A long, greasy strip of helix is an awkward thing to grip. Leucines and valines offer plenty of surface to bury, but few hydrogen bonds or charges to hold a partner in register. That is the problem posed by this site on a histidine kinase dimerization/phospho-acceptor domain-containing protein from an unclassified Nocardioides.

The target sequence, possibly just one domain of the protein: MVPAAAGSSDTTQTKILDLAAGLNHHLRTPLTILVAHSELLTTHAETLPTGQRATVHALDQAVQHLNDAVGRVCDLLREVQVRAHH

The starting design, a helical minibinder of 91 residues: MSRRERRRGALREELERAERAQRNFEREFFRPVAAFLRLTADGDPEIQALRRGIAREAVRYGERRGFDLERLREEDPELARLYEEIARAAR

Predicted starting complex, target first:
């Protein structure tokens, strides 16, 4: 038996899956490149004035924090999908 | 201009580009989080708990990043609006 709201619920779940896939494929992969770029900047930071050196380290921390936040949100979105299917 | 000065100039340009990319990624992260929150506004209590958890991860990022909302409204109005919406859901 298929409830009348099943189509609406399926559409919402499809949209959530699309958001999770988008985060994973369209953000995490390019973010990995930015992480690598930030590490390169950090390696050469000593050739910059002290103010710009501090900015490089702040950027590296922000990039790492963003990467972590994206990962945790992706995990939570996956959990939403699991619970929706149970 | 010396070789050392050219190298410093190239690094400054790379830093500025990376800063712009980071901001673009912040928008690309907050947009789908906000979209998720809108899609799940009427979810059951178990979904509401997960919803709050997702919002809180984005808020924690903003706090670690040092977002100043008044300044953010001037610099990136879309990101500011997204952050405000997400922060409301995190409460």
């Amino acid at each position: 038996m298929v409830p009348a709201a099943a189509g609406s619920s399926d559409t919402t779940q499809t949209k959530i899956l699309d958001l999770a896939a988008g985060l994973n494929h369209h953000l995490r992969t390019p973010l990995t490149i930015l992480v690598a770029h930030s590490e390169l900047l950090t390696t050469h930071a000593e050739t910059l004035p002290t103010g710009q050196r501090a900015t490089v380290h702040a950027l590296d921390q922000a990039v790492q924090h963003l990467n972590d936040a994206v990962g945790r949100v992706c995990d939570l979105l996956r959990e939403v999908q699991v619970r929706a299917h149970h | 201009m010396s070789r050392r000065e050219r190298r410093r100039g190239a690094l400054r340009e790379e830093l500025e580009r990376a800063e712009r990319a980071q901001r673009n990624f912040e928008r690309e992260f907050f947009r789908p989080v906000a979209a998720f929150l809108r899609l799940t506004a009427d979810g059951d209590p178990e979904i509401q708990a997960l919803r709050r958890g997702i919002a809180r991860e984005a808020v924690r990022y903003g706090e670690r990043r040092g977002f100043d909302l008044e300044r953010l409204r001037e610099e990136d109005p879309e990101l500011a609006r997204l952050y405000e919406e997400i922060a409301r859901a995190a409460r």

Nothing here is measured in a lab: the structures are computed, and so is the verdict on each effect. Every variant is built on, and compared with, the best design so far, called the parent. Changes are always in the binder, and target residues are marked as such.

## Variant 1: Acids and an alanine

Binder L11 and P32, both in helix 2, rest on target H44 and L48 and on target L23, respectively. R64, in helix 3, touches target H65 and sits near the like-charged target R72. What does L11E + P32A + R64E do?

Prediction: The set is strongly harmful, leaving no reliable pose. Lost nonpolar contact may outweigh any relief of repulsion, but the changes cannot be judged separately.

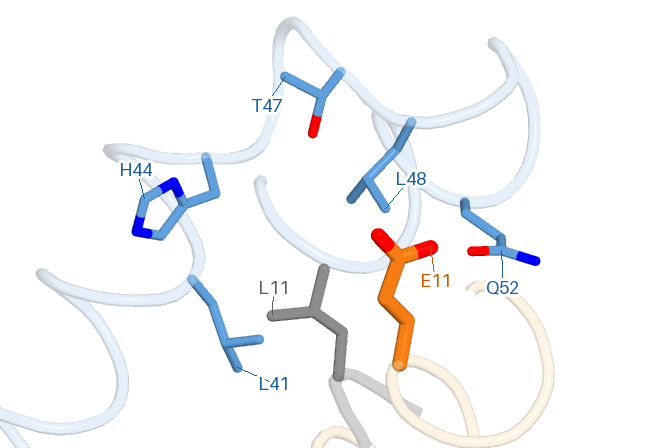
L11E near target H44 and L48, with the old side chain gray, the new one orange and target residues blue. Here and below, any dashes link polar atoms that lie close in one sampled model; some don't hold up in repeat predictions, and the text doesn't count them.

## Variant 2: Polar substitutions

R12 lies against target Q52, F36 covers target I16, L77 and V80, and R60 is close to target R72. How does R12N + F36Y + R60D fare?

Prediction: This is very harmful, and the binder finds no convincing placement. A tyrosine hydroxyl may be unwelcome in the oily patch around position 36, though either other change could be responsible.

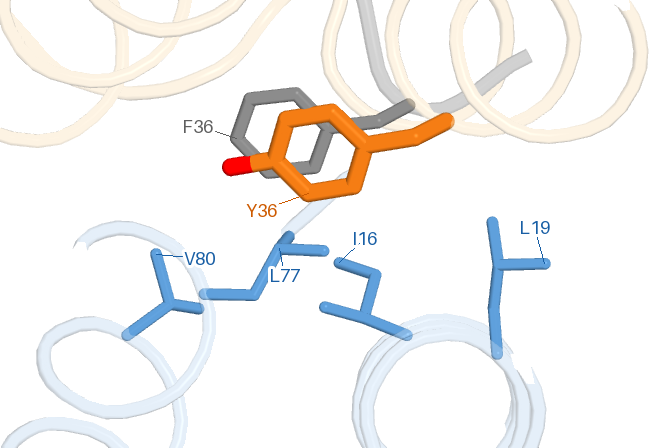
F36Y among target I16, L19, L77 and V80.

## Variant 3: A shorter acid

E57, in helix 3, lies along target R72 and forms a salt bridge with it. Does E57D, which keeps the charge but drops a methylene, make a difference?

Prediction: On its own, the change is severely harmful, and the pose becomes uncertain. Charge alone appears insufficient: glutamate's reach probably matters, as may its greater comfort in a helix.

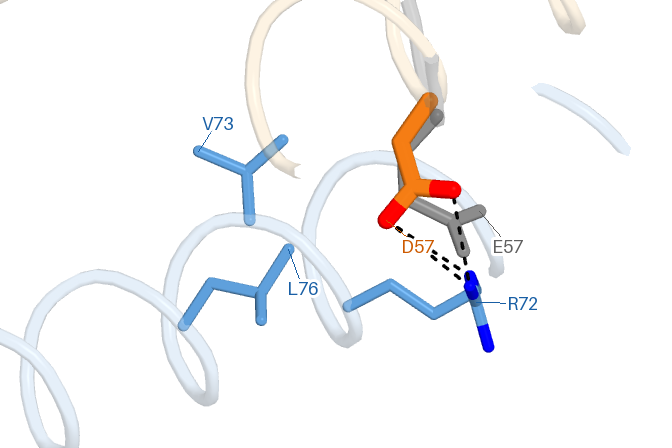
E57D beside target R72, V73 and L76.

## Variant 4: Across two helices

In helix 2, F25 sits against target L27, P30, L31 and L34, and A35 against target L19. G53, in helix 3, only grazes target L76. What comes of F25M + A35E + G53A?

Prediction: The combination is helpful and becomes the parent. M25 and E35 keep their predecessors' partners, while A53 now rests on target L76. Binder R64 gains a salt bridge to target D68, and binder A21 leaves target L34. Alanine plausibly fills a gap and steadies its helix, but the credit belongs to the set.

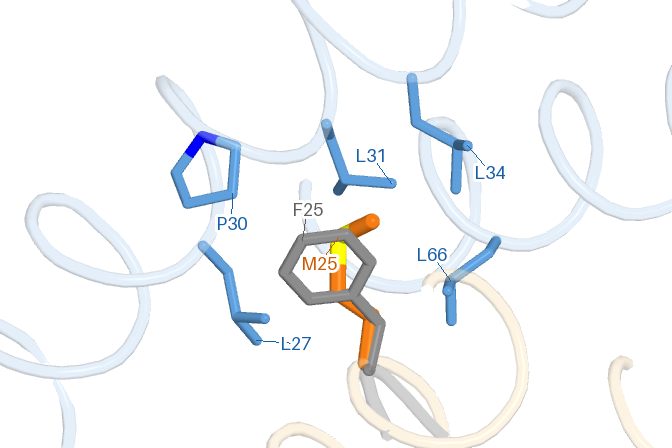
F25M with target L27, P30, L31, L34 and L66.

## Variant 5: Two light contacts

A18, in helix 2, brushes target L34, L41 and L59, while E46, in helix 3, now just skims target R83. What happens with A18E + E46D?

Prediction: The pair is highly harmful, with no dependable pose. Burying a carboxylate among leucines is a likely cost, although the shorter acid at 46 may contribute.

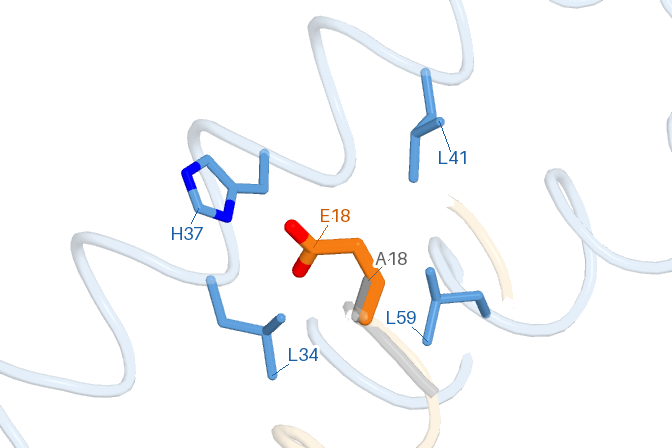
A18E, superposed on the parent's pose, near target L34, H37, L41 and L59.

## Variant 6: New shapes

L11 touches target H44, and Y61, in helix 3, leans on target H65 and L66. Q22, in helix 2, meets target L59 and A62 and hydrogen-bonds to the latter's backbone. How does L11I + Q22D + Y61L compare?

Prediction: These changes are harmless, with no clear gain, so the parent stays. I11 contacts target H44 and L48, and L61 adds target A69. D22 loses the hydrogen bond but touches target L59 and V63. Binder E46 pairs with target R83 as binder R64 loses its salt bridge, so gains and losses may cancel.

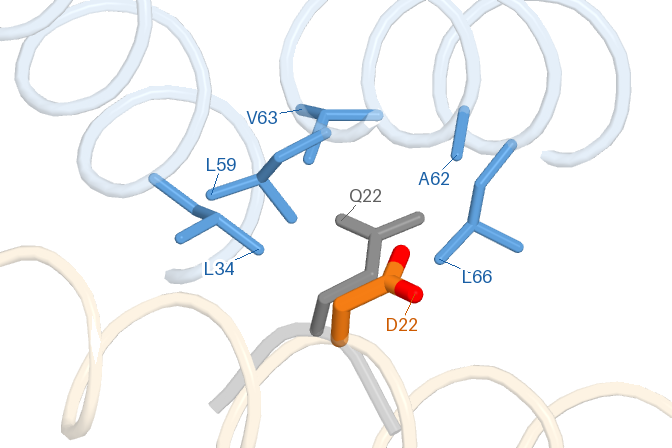
Q22D near target L59, A62, V63 and L66.

## Variant 7: Smaller hydrophobes

L11 rests on target H44, and F36 spans target I16, L77 and V80. What is the effect of trimming both with L11A + F36L?

Prediction: The trimming is strongly harmful. A11 only brushes target L41 and L48, and L36 picks up target L19 but no longer reaches V80. Binder R8 also loses its hydrogen bond to the backbone of target T47. Side-chain volume seems to matter at one or both positions.

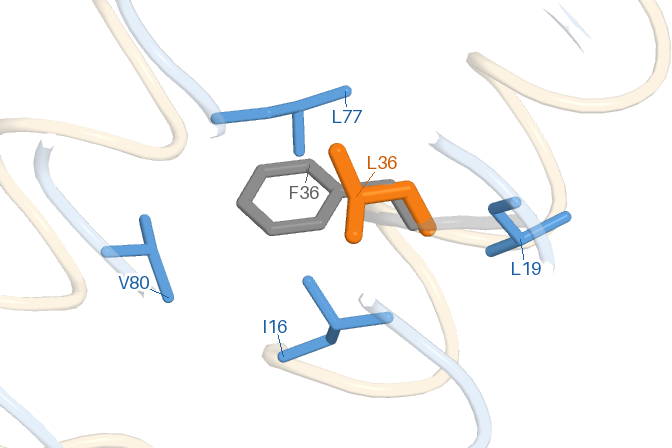
F36L among target I16, L19, L77 and V80.

## Variant 8: A threonine in helix 2

E14 makes only glancing contact with target L41. What does E14T do?

Prediction: The swap is harmless, and the parent is unchanged. T14 settles against target L41, and binder P32 gains target L19. Extra contacts evidently need not make a better design.

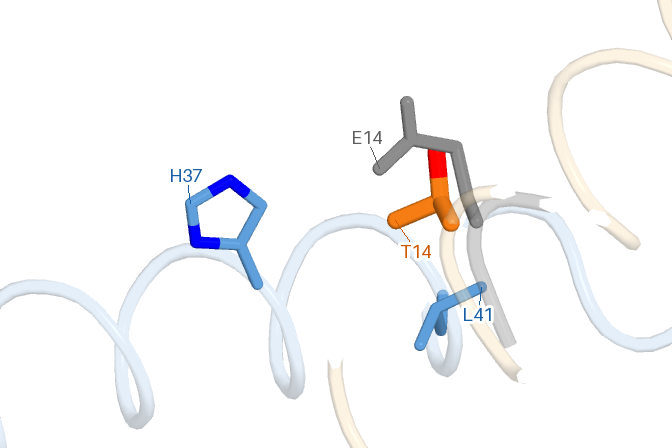
E14T beside target H37 and L41.

## Variant 9: A mid-helix proline

F29, in the middle of helix 2, nestles among target L23, L27, L66, A69, V70 and V73, while L11 touches target H44. How does L11M + F29P fare?

Prediction: The pair is very harmful, and no trustworthy complex emerges. Proline removes the aromatic ring and interrupts the helix's backbone hydrogen bonding, making it the likelier, though unproven, cause.

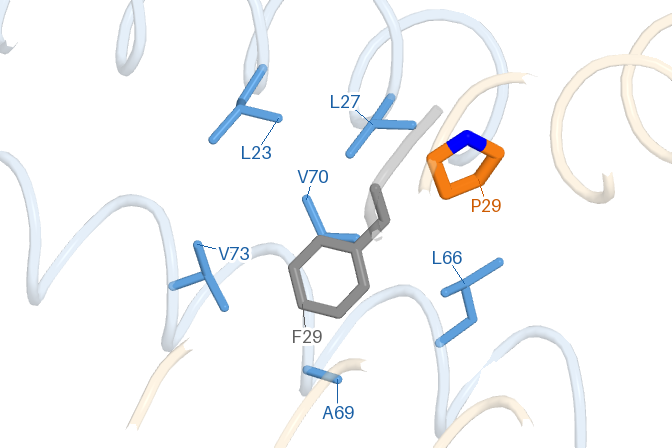
F29P with target L23, L27, L66, A69, V70 and V73.

## Variant 10: Two methionines

A18 lies just at the reach of target L34, L41 and L59, and F29 occupies the hydrophobic patch between target L27 and V73. What about A18M + F29M?

Prediction: Together they are severely harmful. M18 contacts target L34, H37, S38, L41 and L59, but M29 gives up target L27 and V73, and binder Q22 loses target L59. The flexible chain may fill the patch less well than a ring, or the bulk at 18 may shift the helix.

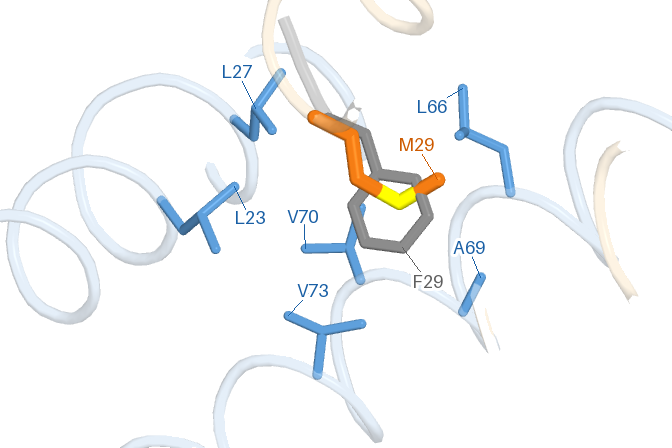
F29M with target L23, L27, L66, A69, V70 and V73.

## Variant 11: A charge reversal

L39, in helix 2, touches target K15, E46 grazes target R83, and E57 pairs with target R72. What follows from L39F + E46L + E57R?

Prediction: The trio is harmful. F39 still meets target K15, L46 has no stable partner, and R57 puts a positive charge beside target R72. Binder F36 also shifts from target L77 and V80 toward K15 and L19. Trading a salt bridge for repulsion probably accounts for part of the loss.

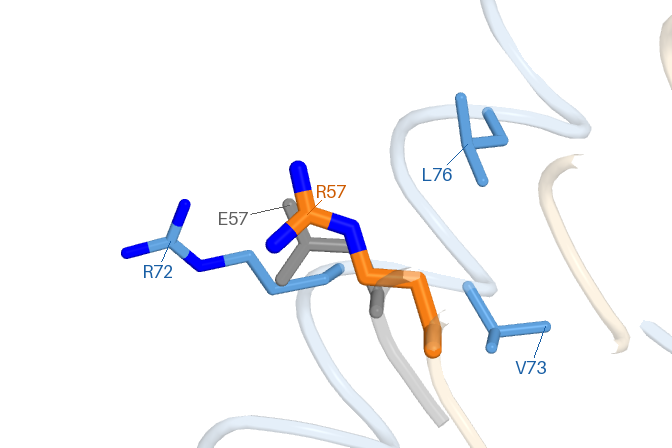
E57R beside target R72, V73 and L76.

## Variant 12: Amide, ring and base

L50, in helix 3, lies against target E79, V80 and R83. L11 touches target H44, and E57 bridges to target R72. How does L11Q + L50F + E57R turn out?

Prediction: This one is strongly harmful and lacks a credible pose. The charge reversal is again a suspect, but a polar residue at 11 or crowding at 50 could add to it.

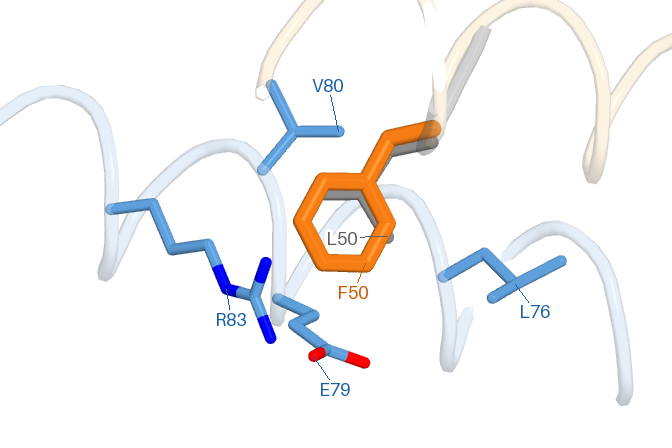
L50F, superposed on the parent's pose, near target L76, E79, V80 and R83.

## Variant 13: An added hydroxyl

F29 is surrounded by nonpolar residues, including target L23, L27 and L66. I47, in helix 3, skims target V80 and R83. What does F29Y + I47L do?

Prediction: The pair is harmful, though less so than the earlier variants that replace F29. Y29 keeps the old partners except target L23, L47 rests on target V80, and binder R64 loses its salt bridge. The ring may preserve much of the fit while its hydroxyl suits the patch poorly, although I47L clouds that reading.

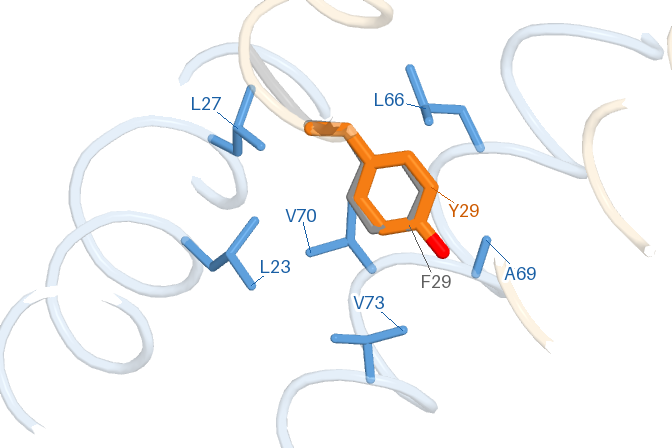
F29Y with target L23, L27, L66, A69, V70 and V73.

## Variant 14: Redistributing bulk

L11 contacts target H44, F29 the patch around target L66, and R65, in helix 3, target A62. What is the result of L11F + F29V + R65A?

Prediction: The result is highly harmful, with the binder's position left unresolved. Valine is probably too small to stand in for the ring, but the other changes are not cleared.

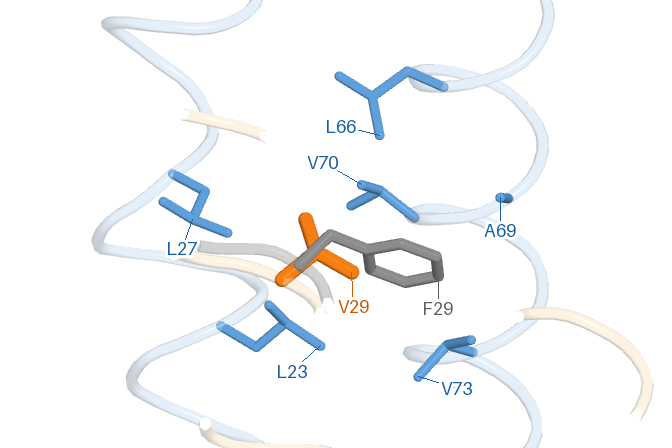
F29V with target L23, L27, L66, A69, V70 and V73.

## Variant 15: An isoleucine

F29 reaches from target L23 and L27 across to L66, A69, V70 and V73. How does F29I fare by itself?

Prediction: It is severely harmful. I29 holds target L27, L66 and V70 but loses the rest, and the polar links made by binder R8 and R64 disappear. This isolates position 29, where being hydrophobic is not enough: phenylalanine's broad, flat shape appears to matter.

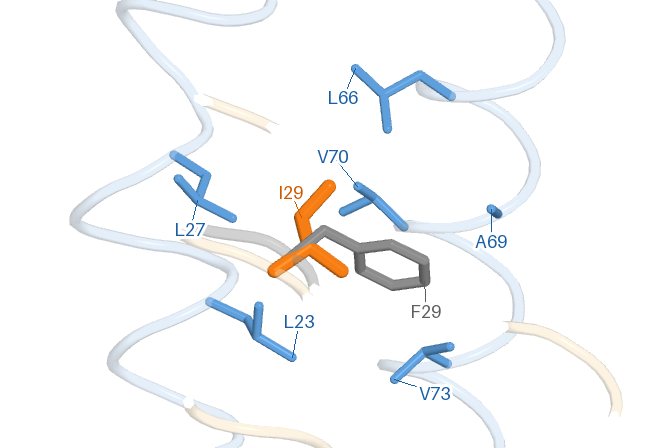
F29I with target L23, L27, L66, A69, V70 and V73.

## Variant 16: Leucine to alanine

L50 sits against target E79, V80 and R83. What happens when L50A cuts it back to a methyl group?

Prediction: The cut is harmless, and the parent is retained. A50 keeps only a faint contact with target V80, which suggests that the leucine's packing contributes little.

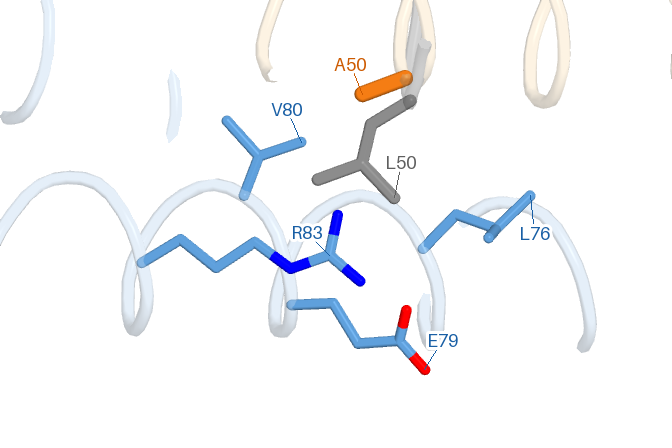
L50A near target L76, E79, V80 and R83.

## Variant 17: A change in helix 1

R6 has no consistent contact with the target. What does R6L do?

Prediction: The change is helpful and is carried forward as the new parent. L6 has no consistent contact either, though distant binder E46 gains a salt bridge to target R83. That bridge also appears in variant 6 without a net benefit, so the contacts do not really explain this result.

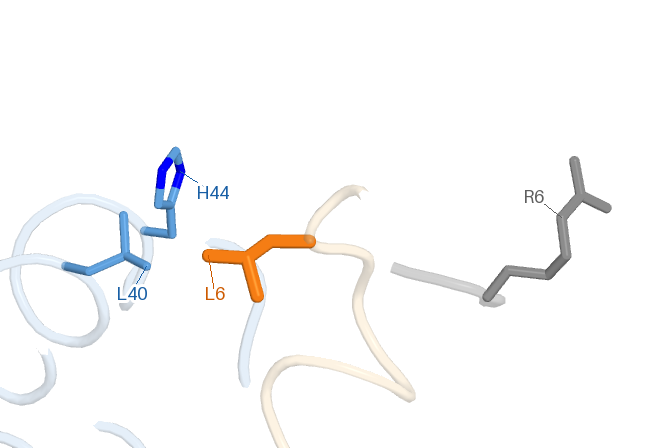
R6L near target L40 and H44, with the earlier binder superposed on the variant's pose.

## Variant 18: Large aromatics

L11 now touches target H44 and L48. L15, a turn along helix 2, meets target L41, T55 and V56, and E57 pairs with target R72. How does L11W + L15Y + E57W fare?

Prediction: The set is very harmful, yielding no well-defined complex. The rings may overcrowd the leucines' sites, and tryptophan cannot form the salt bridge.

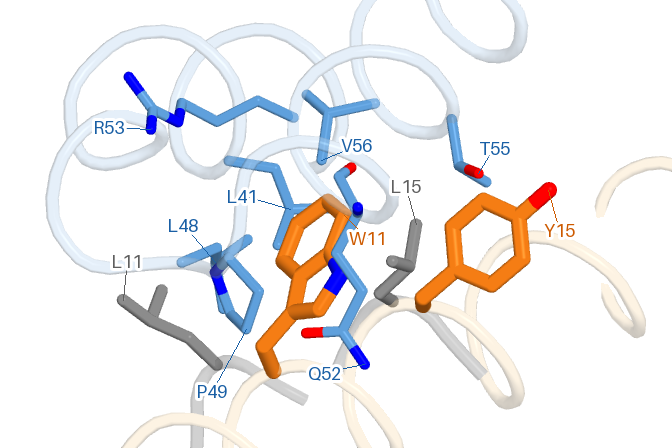
L11W + L15Y, superposed on the parent's pose, near target L41, L48, Q52, T55 and V56.

## Variant 19: Proline and histidine

R12, near the start of helix 2, lies against target Q52, and M25 covers target L27, P30, L31 and L34. What comes of R12P + M25H?

Prediction: The pair is helpful and is kept. P12 rests on target L48, and H25 retains methionine's partners. Binder L6 now reaches target H44 and binder Q22 reaches target V63, while binder L15 leaves target L41. Proline is generally easier to accommodate near a helix's start than in its middle and may help position this end, but neither change is tested alone.

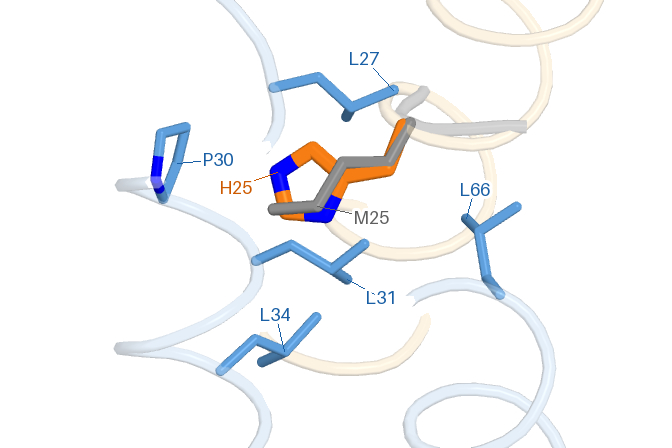
M25H with target L27, P30, L31, L34 and L66.

## The final design

Variant 19 is the best overall, predicted to be far better than the start and with a confidently modelled interface. Its net changes are R6L + R12P + F25H + A35E + G53A.

Its sequence: MSRRELRRGALPEELERAERAQRNHEREFFRPVAEFLRLTADGDPEIQALRRAIAREAVRYGERRGFDLERLREEDPELARLYEEIARAAR

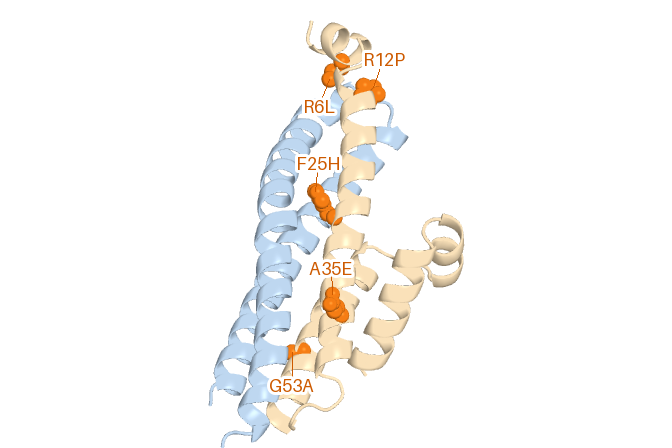
The final complex, with the target pale blue, the binder pale orange and side chains that differ from the start as orange spheres.

## What this target wants

The predictions favor a long hydrophobic contact, carried by binder helices 2 and 3, with a well-placed charge beside it. The clearest preferences, each backed by a lone change, are phenylalanine at binder position 29, filling the patch around target L27, L66 and V73, and glutamate at 57, long enough to pair with target R72.

With less certainty, they favor leucine or isoleucine at binder 11 against target H44 and L48, phenylalanine at 36 against target I16, L77 and V80, and a small residue at 18. Binder L15 and I54 add nonpolar packing, though the first is never changed alone and the second never at all.

There is more freedom at binder 14 and 50, and at 25, where phenylalanine, methionine and histidine cover the same surface. Leucine at 6 is favored for unclear reasons, while proline at 12, glutamate at 35 and alanine at 53 are supported only in combination.

The predictions argue against replacing the ring at binder 29, shortening or reversing the charge at 57, and, more tentatively, pushing charge or large rings into the leucine-lined contacts. Throughout, fit in the right places appears to count for more than added contact.